Mutating a minibinder against a bacterial DUF1285 protein

The target is a bacterial DUF1285 domain-containing protein, possibly represented here by just one of its domains.

Target sequence: MTEPEEKKDKFQPRIYIDKEGNWYQDGIPILHRWTYLYNNKLLRRDEEGRYYVDEGSGRVYVYVEDTPFVVKMIDKRQDGFFIILNDETEEKLDFNLLWMNDENIPYTRVKNGEFEARFSRPAYYEFTKYLKQEGDKFYIELDGNKYDLKAKK

The site combines helical residues (W34, T35, Y38, N39, L42), strand residues (I15, Q25, V53, V60) and loop residues (I28 through H32, E55, S57). The binder is a 65-residue minibinder that meets it with two helices.

Starting sequence: QPPEFTLLFLLLQLNLIYTIIVRFIDEAEKKGKISSEEAKFLKEILDEIFDYISEKFEEYFKKQQ

Computed backbone of the complex, before any changes:
Amino acid sequence: MTEPEEKKDKFQPRIYIDKEGNWYQDGIPILHRWTYLYNNKLLRRDEEGRYYVDEGSGRVYVYVEDTPFVVKMIDKRQDGFFIILNDETEEKLDFNLLWMNDENIPYTRVKNGEFEARFSRPAYYEFTKYLKQEGDKFYIELDGNKYDLKAKK
Amino acid sequence: QPPEFTLLFLLLQLNLIYTIIVRFIDEAEKKGKISSEEAKFLKEILDEIFDYISEKFEEYFKKQQ
């Protein structure tokens, strides 16, 4: 690390999202539900893949420890699985966007594939009730279809 | 007029006040000044008050078009 270089850091995130989906601004937890949900709704991604929130007063950059969203619940319905995210929104799980990490924790993409979401422990536990295994491979059967899950990242 | 007076800005100020009050409630519970049931009740009242304020802030900005 060179000291003579001018210290000019353009990326100074003021918001931190931990691996459980908790938000902090300048080290202050965002605990007020209305404020939390509103911030989640404003989350965006720039052309370089950096996260920010912006309502028109300028971008406030966000550091994301793992994923910007978290799957809090999963519910099996007649037409597939539905997930409930930490921002209290709901969407249908797309198995083509689902993967397992090295610790066999499920991840998916949400918001039309724009953002990653890690499964919480309760959502993971519920999901394993439908997960089937042949050797070291996992799959799901739904309506007579078999969906293979591959380890990724 | 301040630059970029927005709903997000007001909600973040509300959150700061909210976190301070929650901390006082939590500390009172930890010290045994109030019971866990009393702390839960105080937080429920706090949530109702702050939800009302947030709804009024949102209504104000919706009327601004």

All structures here are computed, as is every verdict on whether a mutation helps, harms or preserves binding; nothing is measured. Each trial mutates the incumbent, the best design so far, and is compared with it.

Trial 1. F50Q replaces a phenylalanine in the binder's second helix that rests against target H32. Predicted affinity is lower, and the starting design remains the incumbent. Q50 still reaches H32, so the likely difference is the quality of the contact: an aromatic ring offers the histidine a broader, less polar surface than an amide does.

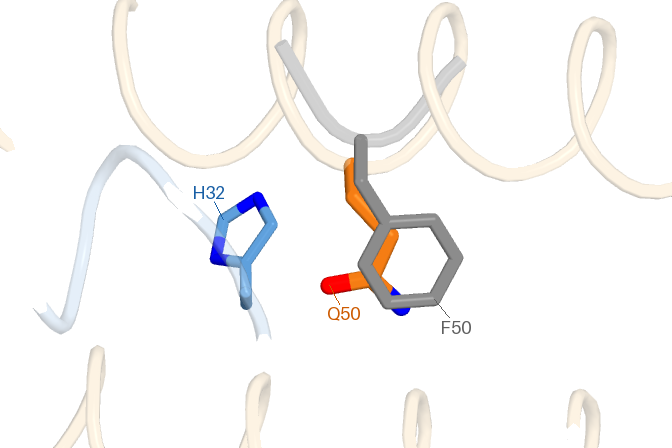
F50Q beside target H32, with the old side chain gray, the new one orange and target residues blue, as in all close-ups. Here and below, any dashes link polar atoms that lie close in one sampled model; some don't hold up in repeat predictions, and the text doesn't count them.

Trial 2. L7Y and Y18K both alter the first helix, where L7 lies against target Y38 and Y18 covers target L31 and H32. The variant scores far below the incumbent. No reliable binding mode emerges. A bulkier residue at 7 or a charge next to L31 could be responsible, but the pair does not separate them.

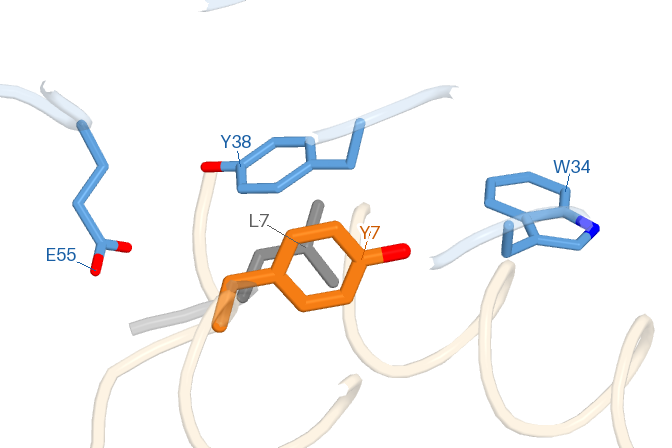
L7Y with target W34, Y38 and E55.

Trial 3. N15M is paired with S54Y. Binder N15 hydrogen-bonds to the backbone of target P29, L31 and H32 and nestles against I30, H32 and T35; binder S54 hydrogen-bonds to target H32 and touches W34. Predicted affinity falls sharply, and the binder's placement becomes uncertain. Methionine cannot reproduce the amide's hydrogen bonds, and tyrosine may crowd the space serine occupied, so either could contribute.

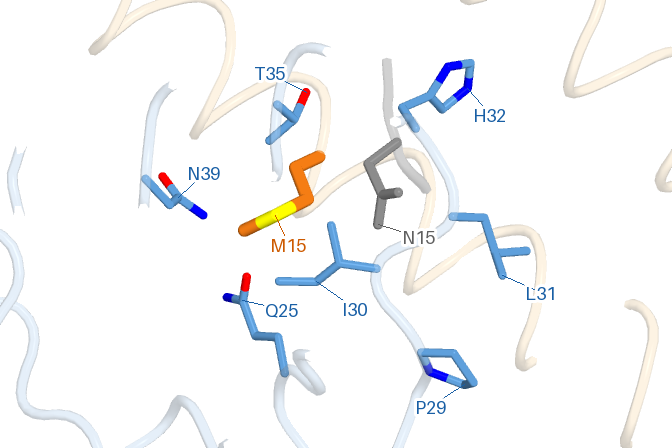
N15M with target Q25, P29 through H32, T35 and N39.

Trial 4. N15I changes only the asparagine that bonds to the backbone of the target loop. It is predicted to destabilize the complex severely, and no dependable pose is found. Here the loss belongs to position 15. Isoleucine is similar in size but branched and nonpolar, so it probably covers the loop's backbone groups without giving them hydrogen-bond partners.

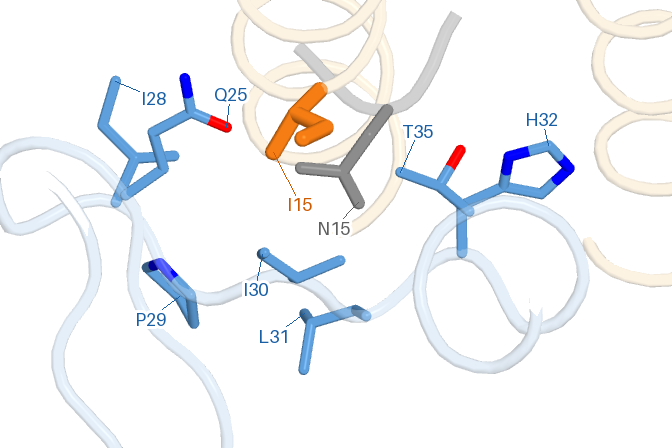
N15I with target Q25, I28 through H32 and T35.

Trial 5. L12N and Y18M replace a leucine touching target Q25 and the tyrosine over target L31 and H32. Predicted affinity is essentially unchanged, and neither mutation is kept. N12 hydrogen-bonds to Q25, while M18 retains the tyrosine's partners. Binder D47 gains a hydrogen bond to the backbone of target R33, and binder D51 bonds to H32, but N15 loses contact with target T35. Methionine's nonpolar chain may substitute adequately for the ring, although offsetting effects are possible.

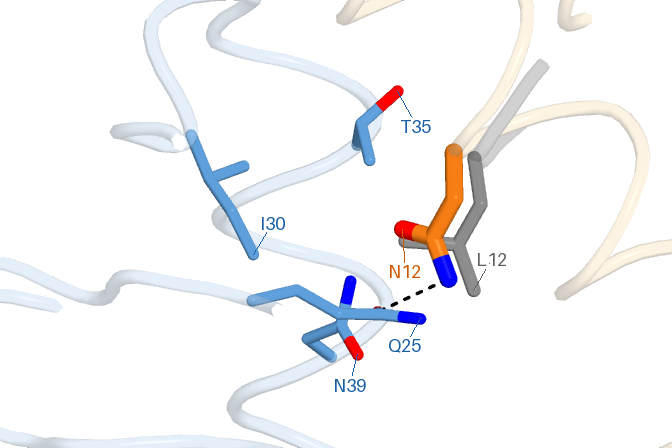
L12N with target Q25, I30, T35 and N39.

Trial 6. L11S shortens a leucine that sits against target W34, T35 and Y38 and makes a backbone hydrogen bond to T35. The variant ranks about level with the incumbent, which stays. S11 keeps the W34 contact and the backbone bond, and adds a hydrogen bond to target N39. Binder T6 now bonds to target E55, L7 reaches W34, and L8 reaches V53. These gains may compensate for the lost packing on T35 and Y38.

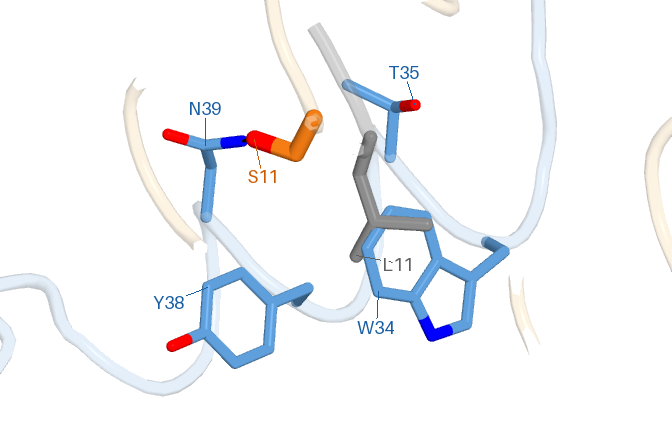
L11S with target W34, T35, Y38 and N39.

Trial 7. L8I accompanies N15Y. Binder L8 contacts target Y38 and E55, with a backbone hydrogen bond to E55, and N15 holds the target loop. Predicted affinity is far lower. The model cannot place the binder with confidence. Tyrosine is probably too long to reproduce the asparagine's bonds, consistent with trial 4, while the effect of L8I remains unknown.

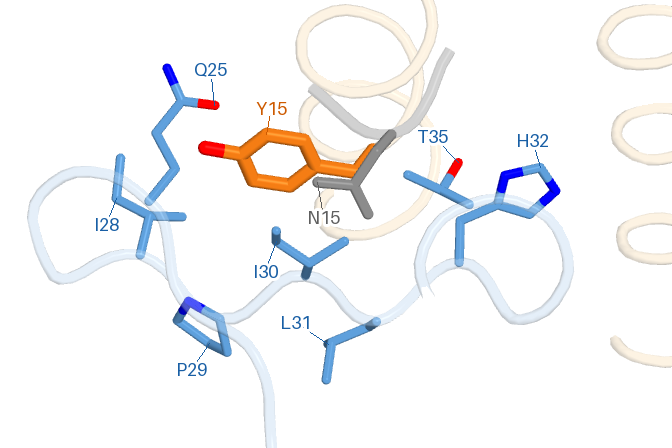
N15Y with target Q25, I28 through H32 and T35.

Trial 8. L11Q and N15I replace the leucine against target W34, T35 and Y38 and the loop-binding asparagine. The pair ranks far worse, with no trustworthy pose. N15I already does this alone, so the trial shows only that glutamine at 11 does not rescue it.

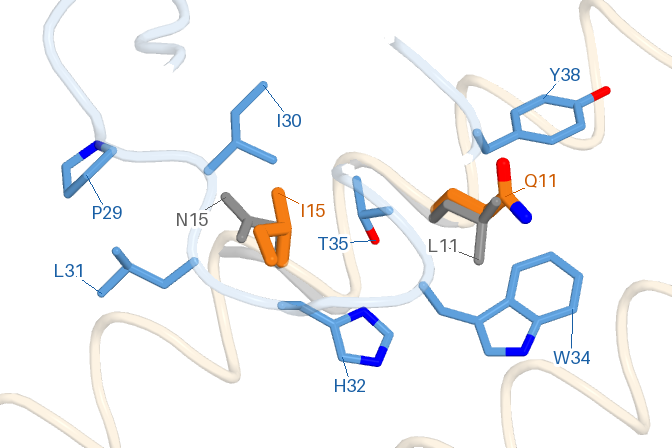
N15I and L11Q, with the variant laid onto the earlier design's pose, beside target P29 through H32, W34, T35 and Y38.

Trial 9. T6H changes a binder loop residue that grazes target E55 and S57, and N15W changes the asparagine bonded to target P29, L31 and H32. Together they are predicted to destabilize the complex greatly. The binding mode is unresolved. A bulky indole in place of the small amide is the likelier cause, given the other substitutions at 15, but T6H is not tested separately.

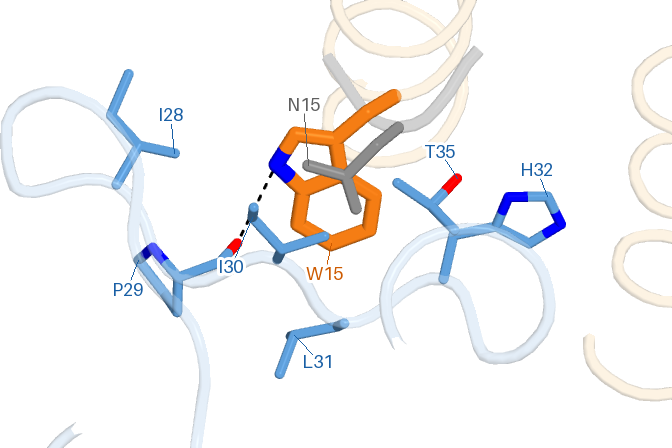
N15W with target I28 through H32 and T35.

Trial 10. L12V and Y18H place smaller side chains where the binder meets target Q25 and target L31 and H32, respectively. The variant scores well below the incumbent, a large loss, and has no well-defined pose. Both mutations could reduce packing, and this trial alone cannot apportion the effect.

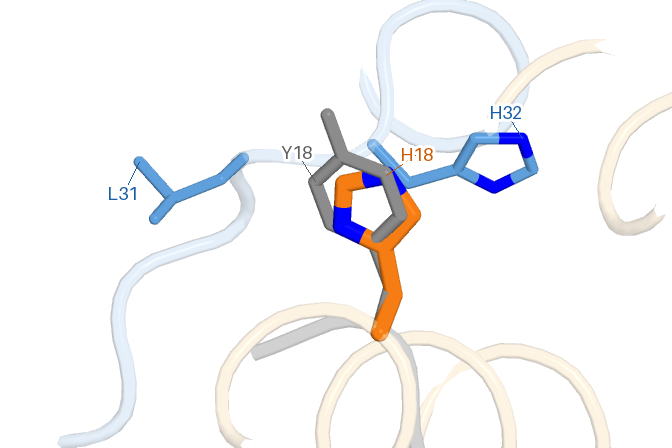
Y18H with target L31 and H32.

Trial 11. Y18H is made alone, again replacing the ring over target L31 and H32. Predicted affinity falls steeply. H18 still touches both residues, and binder T6 and D51 even gain hydrogen bonds to target E55 and H32, so the contacts do not explain the loss. Since methionine is tolerated in trial 5, the position may need nonpolar bulk more than aromaticity. Y18H could by itself account for much of trial 10.

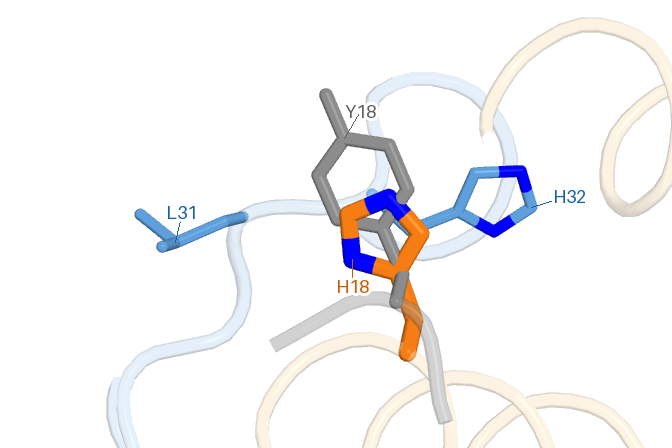
The single mutation Y18H with target L31 and H32.

Trial 12. L14D introduces an acid in the first helix, where leucine only brushes target H32. Predicted affinity holds steady, and the mutation is not retained. D14 has no persistent target contact. Binder L11 loses its backbone bond to target T35, and N15 loses packing on H32 and T35, while T6 and D51 gain hydrogen bonds to E55 and H32. Position 14 appears peripheral enough to accept a charge.

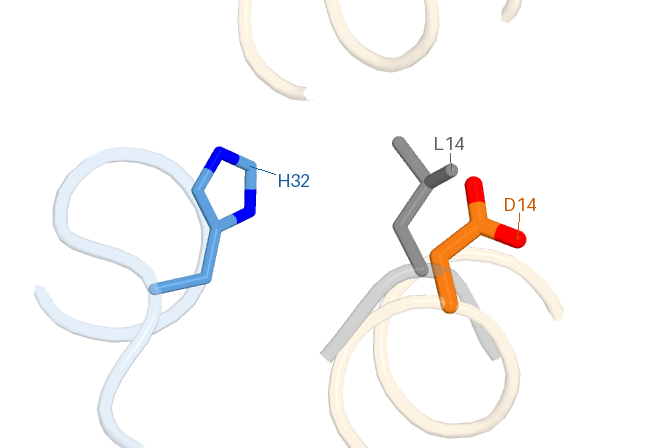
L14D with target H32.

Trial 13. E4Q removes a negative charge from a binder loop residue in marginal contact with target S57. The variant scores about the same, leaving the starting design as incumbent. Q4 makes no lasting contact, suggesting that this charge matters little to the interface.

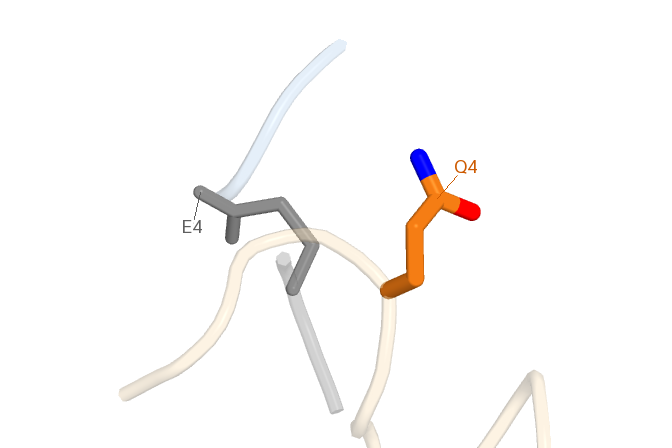
E4Q, with the old binder laid onto the new pose and no target residue near enough to draw.

Trial 14. Q1N alters the binder's first residue, which has no regular target contact, and T19V alters a first-helix threonine against target P29 and L31. Predicted affinity rises, and the variant becomes the incumbent, carrying both mutations forward. V19 keeps the same partners, N1 remains uninvolved, and binder T6 gains a hydrogen bond to target E55. Exchanging a hydroxyl for a methyl plausibly suits the nonpolar proline and leucine, though T19V is not isolated.

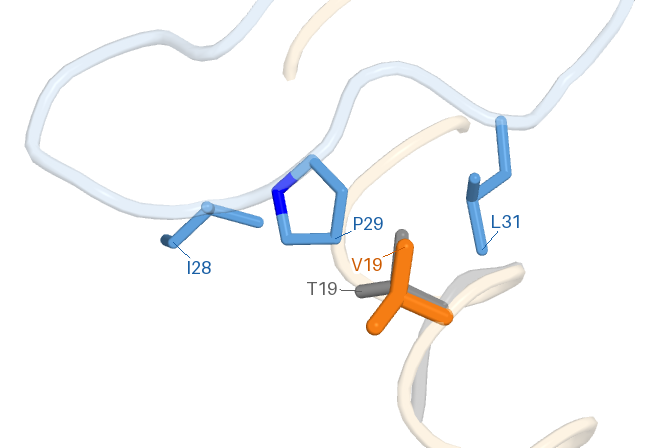
T19V with target I28, P29 and L31.

Trial 15. L7A and L14F change leucines that, in the new incumbent, rest on target Y38 and H32, respectively. The variant ranks far worse. A7 still touches Y38, but F14 has no stable contact. Binder L8 loses its backbone bond to target E55 and L11 loses W34, although S54 regains its bond to H32. Reduced packing at 7 may loosen this end of the helix, but a cost from phenylalanine cannot be excluded.

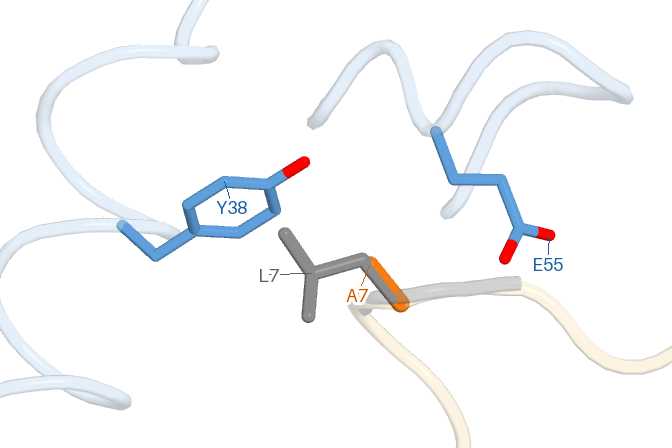
L7A with target Y38 and E55.

Trial 16. L8R replaces a leucine that leans on target Y38 and makes a backbone hydrogen bond to E55. It is predicted to stabilize the complex and joins Q1N and T19V in a new incumbent. R8 keeps both interactions, hydrogen-bonds to target Q25 and N39, and packs against N39 and V53. Binder L12 shifts from target Q25 to I30, D51 meets W34, and E58 hydrogen-bonds to W34. Arginine probably suits this mixed surface because its stem preserves packing while its tip reaches amides that leucine cannot bond to.

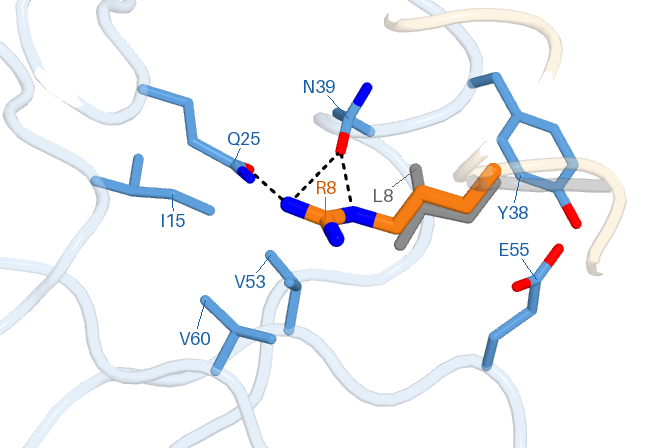
L8R with target I15, Q25, Y38, N39, V53, E55 and V60.

Trial 17. L16Q puts an amide in place of the first-helix leucine touching target I28. Predicted affinity is about the same, so the incumbent stands. Q16 maintains the I28 contact, perhaps through its methylene groups, while binder E58 loses its hydrogen bond and packing with target W34 at no evident cost.

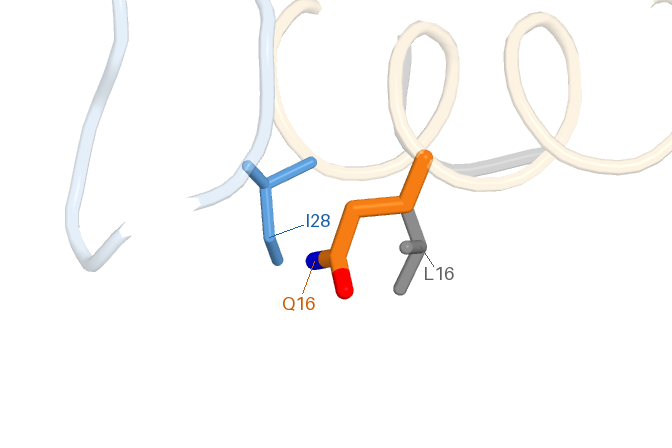
L16Q with target I28.

The best design is the incumbent from trial 16, carrying Q1N, L8R and T19V. It ranks far better than the start, and its interface is predicted with confidence.

Final sequence: NPPEFTLRFLLLQLNLIYVIIVRFIDEAEKKGKISSEEAKFLKEILDEIFDYISEKFEEYFKKQQ

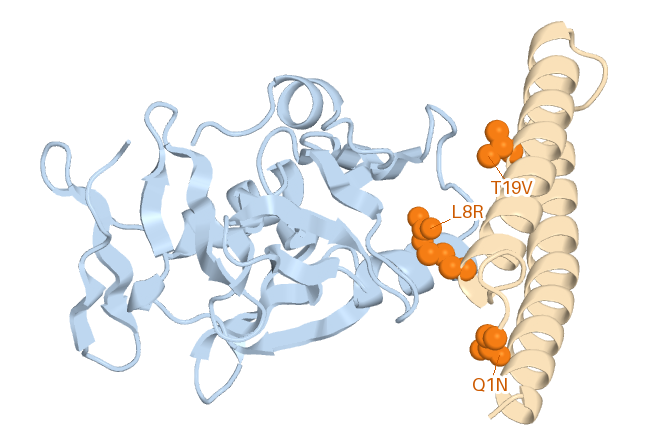
The final complex, with the target pale blue, the binder pale orange and side chains that differ from the start as orange spheres.

The predictions favor a first helix anchored by asparagine at binder position 15, whose amide bonds to the backbone of target P29, L31 and H32. Every variant replacing it with a nonpolar or aromatic residue loses a reliable pose. Near it, they favor nonpolar cover for the target loop: tyrosine or possibly methionine at 18, probably valine at 19, and phenylalanine at 50 against target H32. Histidine at 18 and glutamine at 50 are best avoided.

Toward the other end of the helix, the predictions favor arginine at binder position 8, packing on target Y38 while bonding to Q25 and N39. Leucine is the cautious choice at 7, since both replacements occur in much lower-ranked pairs. Binder positions 4, 11, 12, 14 and 16 accept the polar residues of trials 5, 6, 12, 13 and 17 with no predicted gain, and extra hydrogen bonds alone do not ensure higher predicted affinity.